# Nanobody substitutions against a DUF3783 domain-containing protein

The target is a DUF3783 domain-containing protein from a Thermoplasmatota archaeon.

Target sequence: MNPGILVYGYDKHDADLICESITQTLQKPIFVTSAVDNESETINSLIDQQHQNKFEEKNTKIIMFISIKNEEIQQILKVFPINVKRPIFCGLTKHNISWPFTDLQEHLLEEQSYWEQQKSTN

Starting nanobody (VHH), numbered sequentially along the chain: EVQLVESGGGLVQPGGSLRLSCTASGMTFDDYWMGWYRQAPGNQRELAATINNDGIIVYADSVKGRFTISRDKNTVYLQMNSLKPEDTAVYYCHLVVFTATGLIVEYWGQGTQVTVSS

Co-folded model of the target and the binder:
Amino acid sequence: MNPGILVYGYDKHDADLICESITQTLQKPIFVTSAVDNESETINSLIDQQHQNKFEEKNTKIIMFISIKNEEIQQILKVFPINVKRPIFCGLTKHNISWPFTDLQEHLLEEQSYWEQQKSTN
Amino acid sequence: EVQLVESGGGLVQPGGSLRLSCTASGMTFDDYWMGWYRQAPGNQRELAATINNDGIIVYADSVKGRFTISRDKNTVYLQMNSLKPEDTAVYYCHLVVFTATGLIVEYWGQGTQVTVSS
Repeated sequence: MNPGILVYGYDKHDADLICESITQTLQKPIFVTSAVDNESETINSLIDQQHQNKFEEKNTKIIMFISIKNEEIQQILKVFPINVKRPIFCGLTKHNISWPFTDLQEHLLEEQSYWEQQKSTN
Repeated sequence: EVQLVESGGGLVQPGGSLRLSCTASGMTFDDYWMGWYRQAPGNQRELAATINNDGIIVYADSVKGRFTISRDKNTVYLQMNSLKPEDTAVYYCHLVVFTATGLIVEYWGQGTQVTVSS
């Protein structure tokens, strides 16, 4: 599987900035897929890229890394564009590949809230 | 509650040694990378060394052979030998956790100063 990202909740301009940053960091091309207007599709189906990508501003922002090594992900996070709202970051797993995007979104929001509570306490 | 508790650092002469430690308190993790980034004045933060839950290690080229990262449970250690003035920086503990649902969570320490000066 080629390296790529699922990008959700950014308009076209910001999505392009994100893709440029990641491509520059990896020094190789990546594929890009979007769940906008296809939120009921499984992650596997979205990766298959049978749809035309649409980029639309949403309140919830998600970036999924696909076939990108964890050490490379660390570098991407470090240089992530500062003028773009930081998303919920996630990676493709053997389990979440079969989930509809709506299920992924729900799980990520719930888990992110848990972890944000842990960070805000001292 | 997850906290990174850092210790070590200080002033040392060229050729000297320091040992940094960082403990991830509050939870244990199955899939993670934990280690050290450093930032010298006027520069961007850069990787020094990191280790994952399986003991796989990545070093920056500038520290290979001089720095050794290791872990014991939820604590990582950075043994810094043969220190040079260019190693002068704030060293930040960094933890990245990859959860079972795929979520990626980052934690940063407050940083500890390492100064190498004659």

All structures, and every gain, loss or lack of change described here, are computed estimates rather than measurements.

## 1. L103K and I104E

The CDR3 substitutions L103K and I104E rank far lower than the starting design and are not kept. No reliable pose is obtained. Originally, binder L103 rests on target L108, E111 and W115, while binder I104 lies against target F65, I73, F89 and C90 and pairs its backbone with F89. Charges are probably costly in such hydrophobic surroundings, particularly at 104, although the two effects are not separated.

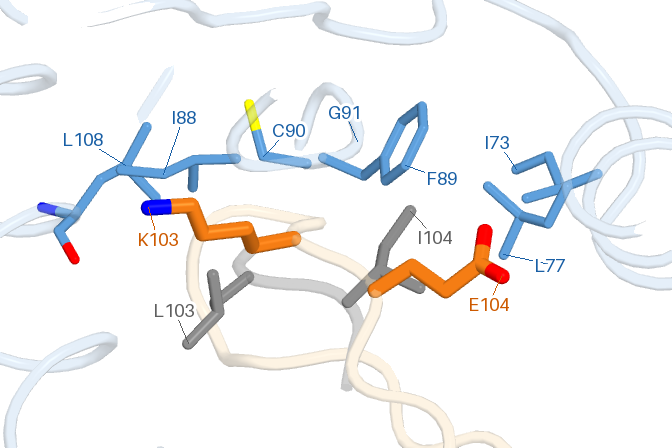
L103K and I104E laid onto the earlier design's pose near target I73, F89, C90 and L108, with old side chains gray, new ones orange and target residues blue. Each close-up shows one of several predicted models, with close polar atoms joined by dashes; only those that persist from model to model count as bonds in the text.

## 2. D31N

With D31N in CDR1, computed binding goes up, and this mutant becomes the best design so far. The aspartate only grazes target N70, whereas the asparagine forms a hydrogen bond with it. An amide can donate as well as accept such bonds, which may explain the gain. In CDR3, binder T101 also gains packing against target E111, and binder L103 against target Q112.

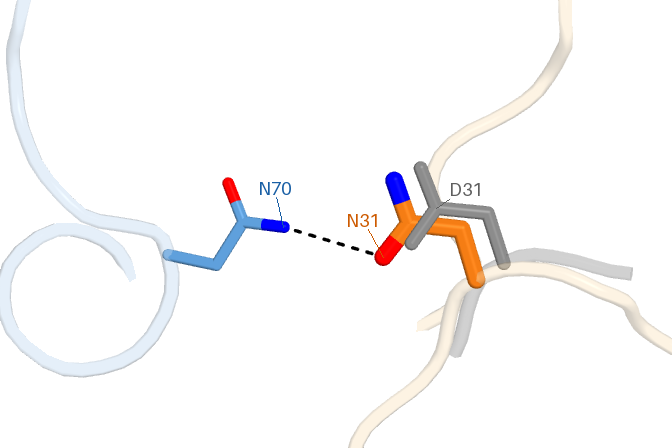
D31N beside target N70.

## 3. L103Y and V105H

The CDR3 pair L103Y and V105H is inferior by the score to mutant 2 and is set aside. The tyrosine keeps the leucine's contacts and adds target I88, while the histidine lies on target W115 as the valine does. However, binder F29 and T99 leave W115, and binder T101 stops packing against target E111. The larger side chains may displace their neighbors in this background.

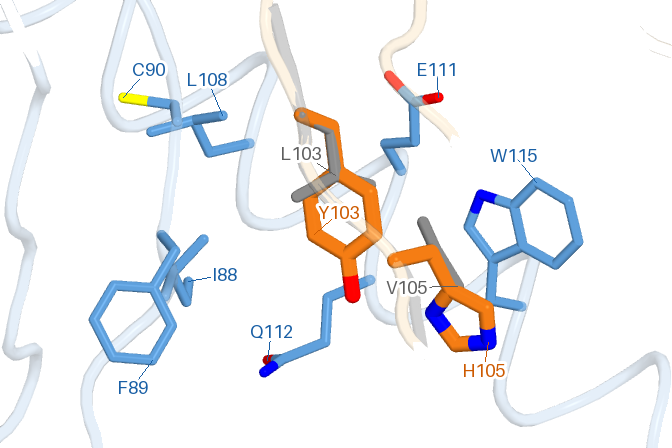
L103Y and V105H with target I88, L108, E111, Q112 and W115.

## 4. V96L

V96L, near the base of CDR3, is disfavored by the calculation, so mutant 2 remains the best design so far. Leucine packs against target Q74, which valine scarcely reaches. Meanwhile, binder L103 loses target Q112 and binder E106 loses target L77, suggesting that the extra bulk shifts the rest of the loop.

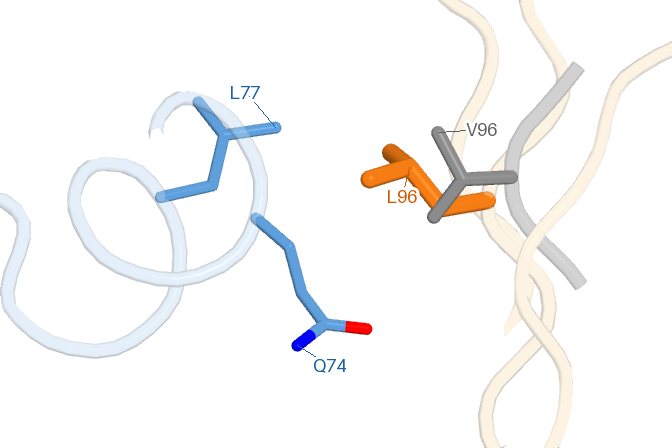
V96L with target Q74 and L77.

## 5. W33I and V96L

Combining W33I in CDR1 with V96L is superior by the score to mutant 2, and both substitutions are carried forward. Isoleucine keeps the tryptophan's contacts with target N70, E71 and Q74, and binder L96 now reaches both Q74 and L77 on the same helix. Binder Y37 and N52 gain hydrogen bonds to target Q74 and E71, respectively, although binder E106 loses L77.

Only W33I distinguishes this mutant from mutant 4, so it accounts for the difference between them. Removing the bulky indole plausibly lets the helix settle against the leucine.

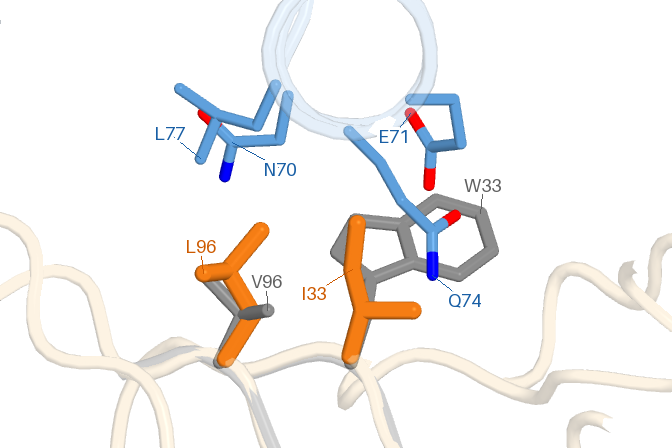
W33I and V96L with target N70, E71, Q74 and L77.

## 6. L103Y and V105H

When L103Y and V105H are added to mutant 5, computed binding goes up, giving a new best design so far. Tyrosine extends the leucine's contacts with target L108, E111 and W115 to include I88 and Q112. Histidine takes the valine's place on W115, and binder Y107 loses contact with that residue.

The neighboring contacts lost in mutant 3 are not lost here. The pair's value therefore appears to depend on binder positions 33 and 96, and neither substitution can be credited alone.

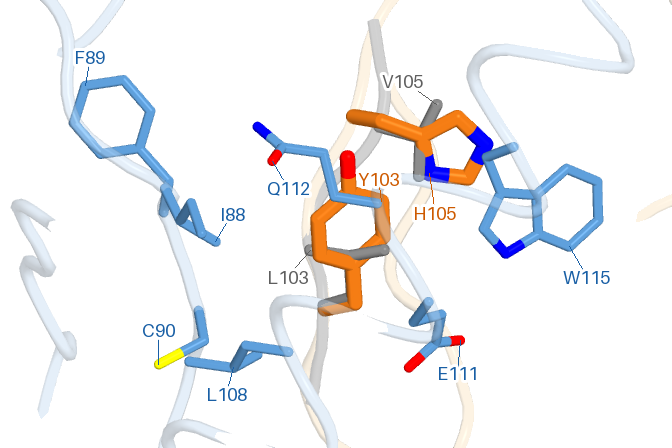
L103Y and V105H with target I88, L108, E111, Q112 and W115.

## 7. M27A and F29M

The CDR1 substitutions M27A and F29M rank lower than mutant 6, which is retained. Both original side chains lie against target W115, and neither replacement holds a stable target contact. Binder T99 also loses target E111, and binder E1 its hydrogen bond to target Q118. New hydrogen bonds from binder A100 and H105 apparently do not make up for these losses and the reduced hydrophobic cover on W115.

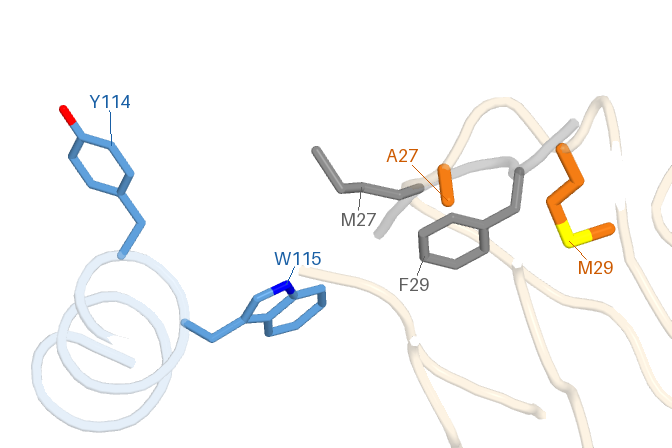
M27A and F29M near target Y114 and W115.

## 8. A100D

A100D in CDR3 lowers computed binding and is not kept. Alanine only brushes target T93 and H95, whereas aspartate packs against H95 and makes a backbone hydrogen bond to T93. Against this, the hydrogen bonds from binder T99 to target E111 and from binder E1 to target Q118 disappear, and binder F29 leaves target W115. The local gain seems to come at the expense of the wider fit.

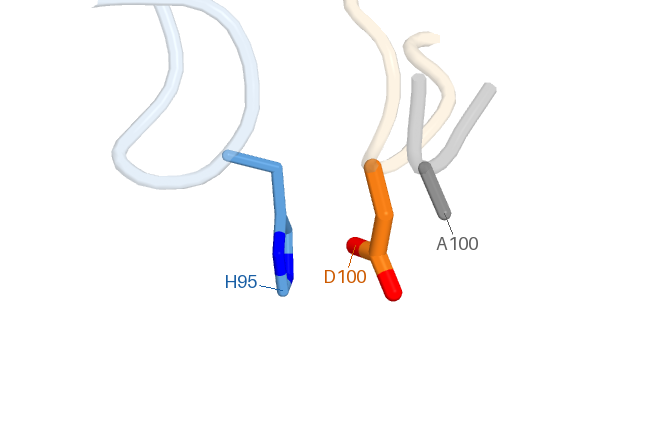
A100D beside target H95.

## 9. N52S and Y103L

N52S in CDR2, together with the reversion Y103L, leaves the score essentially unchanged, and mutant 6 stays the best design so far. Serine loses the asparagine's hydrogen bond to target E71, and leucine gives up target I88 and W115. Binder I56 and V58 now pack against E71, and binder E1 bonds to target S120, which may compensate. Neither N52 nor Y103 of the binder appears indispensable.

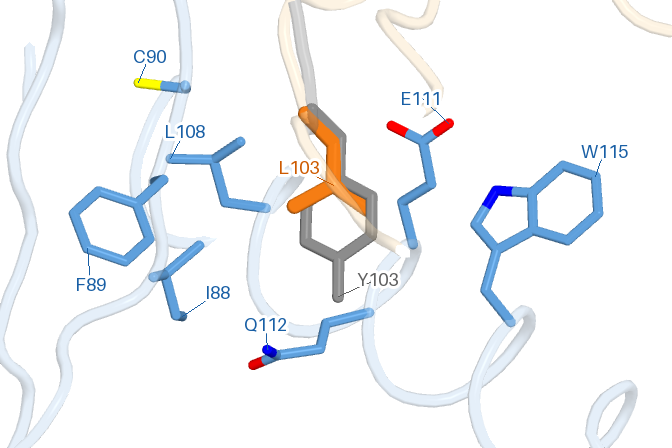
Y103L with target I88, L108, E111, Q112 and W115.

## 10. T50L and Y103E

T50L in CDR2 with Y103E in CDR3 is strongly disfavored by the calculation and is dropped. The complex cannot be modelled with confidence. Glutamate replaces a ring that spans five target residues, and could be repelled by target E111. Leucine might also crowd target Q74, which the threonine only just reaches. Either substitution could be responsible.

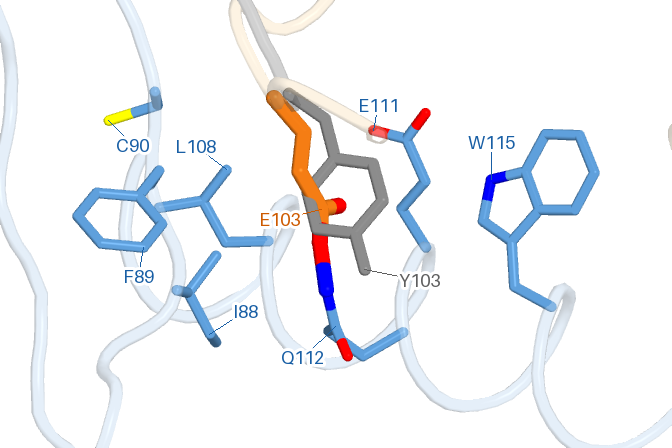
Y103E with target I88, L108, E111, Q112 and W115.

## 11. I104M

With I104M alone, computed binding goes down sharply, and the isoleucine is retained. Methionine preserves the backbone pairing and packing with target F89 but exchanges target F65, I73 and C90 for L77. Binder M27 and F29 also leave target W115, and binder E1 loses its bond to target Q118. Because both side chains are hydrophobic and similar in size, the site probably selects for the branched shape of isoleucine.

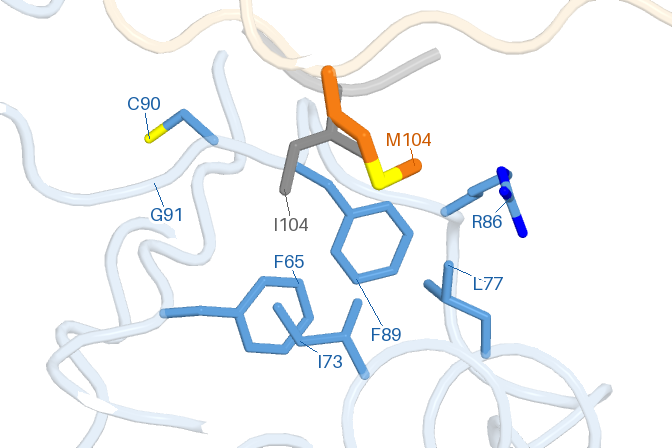
I104M with target F65, I73, L77, F89 and C90.

## 12. I33Q and T101Y

The mutant carrying I33Q in CDR1 and T101Y in CDR3 ranks far below mutant 6 and is discarded. Glutamine bonds to the backbone of target E71 but loses target Q74. Tyrosine keeps the threonine's contacts with target N96 and W99 and adds H95, but forfeits the hydrogen bond to target E111. Despite some gains elsewhere, binder Y37, N52 and E106 lose contacts with target K78, E71 and K119, respectively, suggesting a broad disturbance.

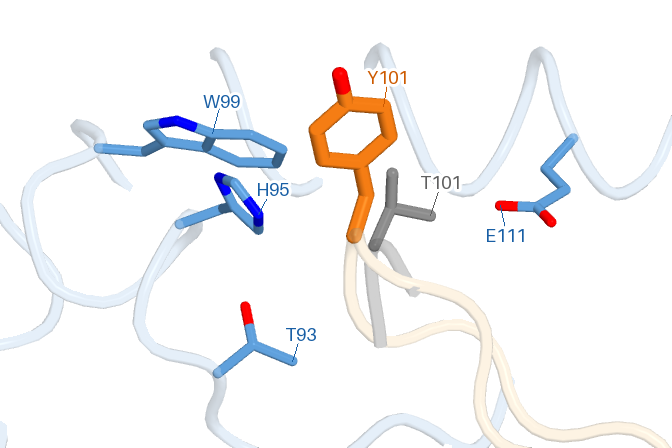
T101Y with target T93, H95, W99 and E111.

## 13. Y103K and H105I

Y103K with H105I is inferior by the score and is not adopted. Lysine hydrogen-bonds to target Q112 and the backbone of target L108, but lacks the tyrosine's contact with target W115. Isoleucine remains on W115 in place of histidine. Binder M27 leaves W115, and binder E1 and T99 lose their hydrogen bonds to target Q118 and E111. A modelled pose survives with lysine at 103, which hints that I104E is the more disruptive part of mutant 1.

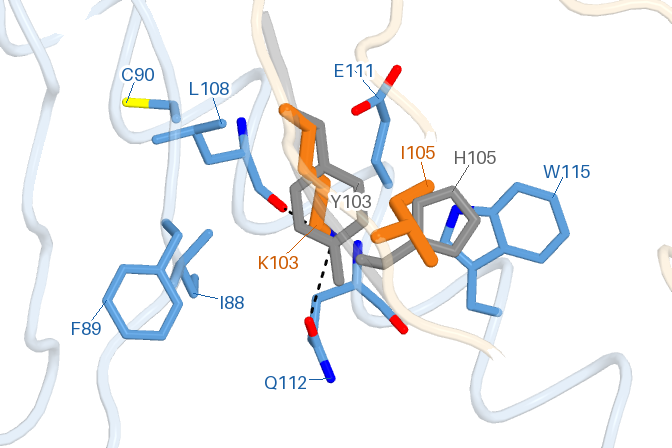
Y103K and H105I with target I88, L108, E111, Q112 and W115.

## 14. I33T and T101E

For I33T with T101E, computed binding goes down steeply, and mutant 6 is retained. The smaller threonine loses target N70 and E71 and only skims Q74. Glutamate keeps target N96 and W99 but loses the hydrogen bond to target E111, where two like charges would now be close. Binder M27 and F29 come off target W115, though binder Y107 regains it. Both substitutions plausibly contribute.

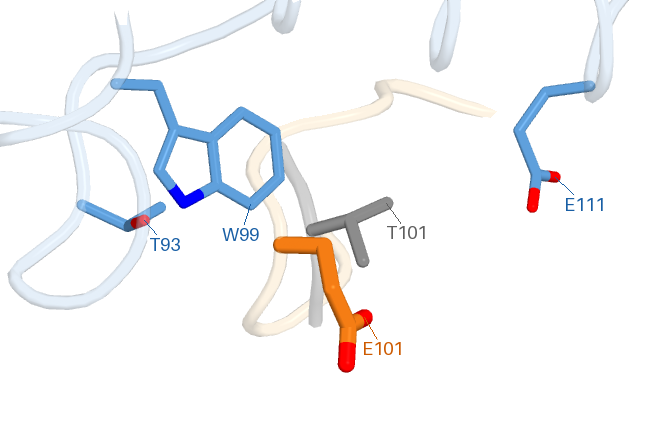
T101E with target T93, W99 and E111.

## 15. T99Y and Y103F

The calculation disfavors the CDR3 pair T99Y and Y103F, so neither is kept. Binder T99 packs against and hydrogen-bonds to target E111, whereas tyrosine there makes only glancing contact with target T93. Phenylalanine at 103 retains target I88, L108 and E111 but loses Q112 and W115. Binder M27 and F29 again give way to Y107 on W115. Losing the small hydroxyl partner of E111 is a likely cost, though it is not isolated.

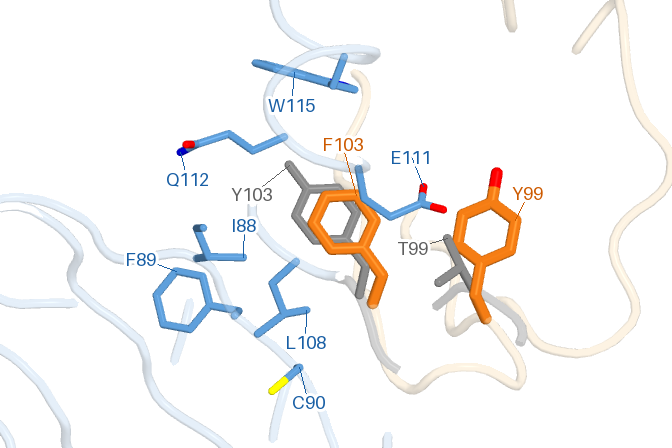
T99Y and Y103F with target I88, L108, E111, Q112 and W115.

## 16. I33W and H105I

The reversion I33W, combined with H105I, is far inferior by the score and is not carried forward. Of the isoleucine's three partners at position 33, tryptophan keeps only target N70. Binder N31 and N52 lose their hydrogen bonds to target N70 and E71, and binder L96 loses target L77. Position 105 still touches target W115. The losses cluster around the tryptophan, consistent with the poor fit of binder W33 with L96 inferred from mutants 4 and 5.

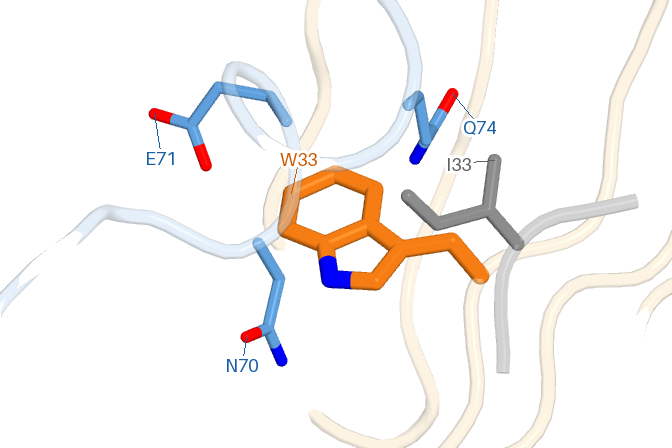
I33W with target N70, E71 and Q74.

## 17. L96F and G102M

L96F and G102M, both in CDR3, rank much lower than the best design so far and are dropped. No dependable pose emerges. In mutant 6, binder G102 pairs its backbone with target G91, a close approach that may leave no room for a side chain. Phenylalanine could also be too large for the leucine's place against target Q74 and L77.

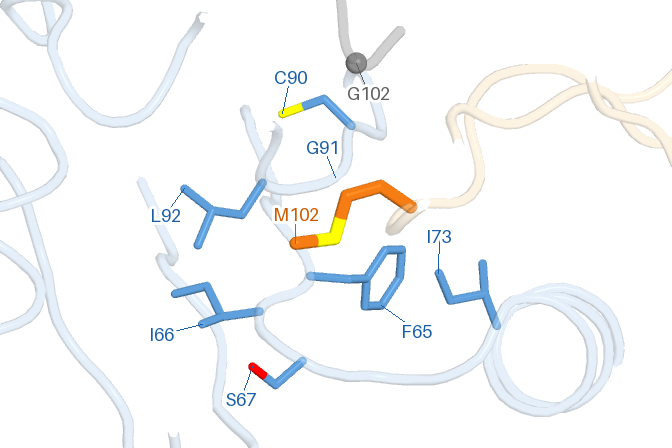
G102M laid onto the earlier design's pose near target F65, C90, G91 and L92.

## 18. A100Y and T101F

A100Y with T101F lowers computed binding, leaving mutant 6 in place. Tyrosine turns the alanine's marginal contact with target H95 into packing and a hydrogen bond. Phenylalanine keeps target N96 and W99 and adds target H95 and H107, but cannot reproduce the threonine's hydrogen bond to target E111. Binder E1 and E106 also lose backbone bonds to target Q118 and K119. The added aromatic contacts seemingly do not offset these losses.

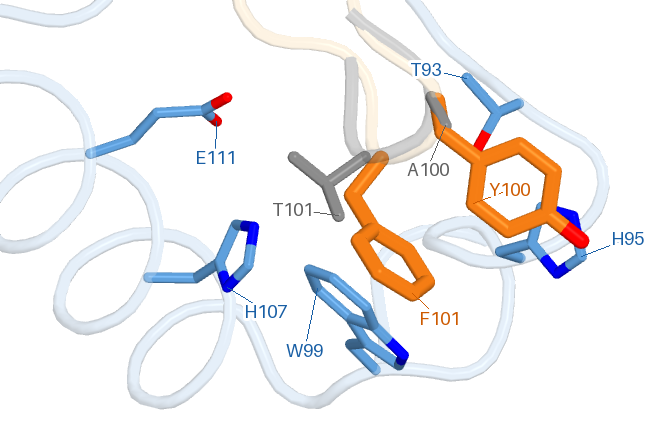
A100Y and T101F with target T93, H95, W99, H107 and E111.

## 19. H94Y and L96F

H94Y and L96F, at the base of CDR3, are heavily disfavored by the calculation and are not kept. Tyrosine packs against and hydrogen-bonds to target Q74, which histidine hardly reaches. Phenylalanine shifts from target L77 toward N70 and I73 while keeping Q74. Binder Y37, F29 and E1 lose contacts with target K78, W115 and Q118, respectively. Two larger rings against this helix may tilt the nanobody away from its other anchors.

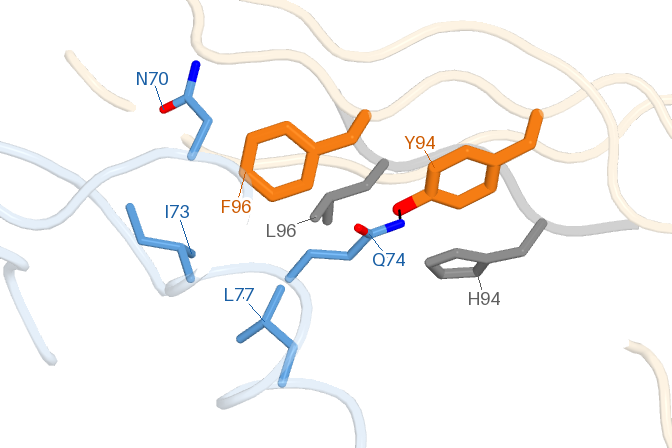
H94Y and L96F with target N70, I73, Q74 and L77.

## Final design

Mutant 6, carrying D31N, W33I, V96L, L103Y and V105H, is the best overall. It ranks far above the starting design, and its interface is predicted with confidence.

Final sequence: EVQLVESGGGLVQPGGSLRLSCTASGMTFDNYIMGWYRQAPGNQRELAATINNDGIIVYADSVKGRFTISRDKNTVYLQMNSLKPEDTAVYYCHLLVFTATGYIHEYWGQGTQVTVSS

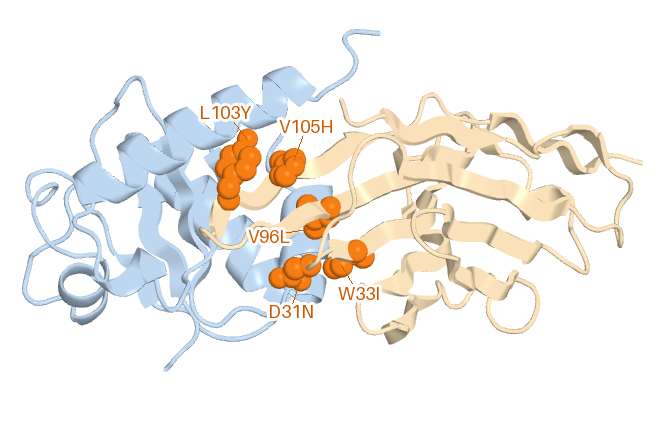
The whole final complex, with the target pale blue, the binder pale orange and side chains that differ from the start as orange spheres.

## What the predictions favor

The predictions favor a CDR3 that pairs with the target strand, through binder G102 at target G91 and binder I104 at target F89. Branched isoleucine at 104 has the clearest support, since even methionine is strongly disfavored. Threonines at binder 99 and 101 supply hydrogen bonds to target E111, and every mutant replacing either ranks lower, though always with a second substitution.

Along the target helix from N70 to K78, the calculation prefers asparagine at binder 31 and medium aliphatic side chains, isoleucine and leucine, together at 33 and 96. Around target W115, it favors hydrophobic cover from binder M27 and F29. Tyrosine at 103 with histidine at 105 helps once I33 and L96 are present, although leucine at 103 also appears tolerated.

The predictions argue against acidic residues at binder 100, 101, 103 and 104, against large rings at 33 and 96, and, less certainly, against a side chain at 102. They also argue against local gains that cost contacts with target E111, W115 or Q118 elsewhere in the interface.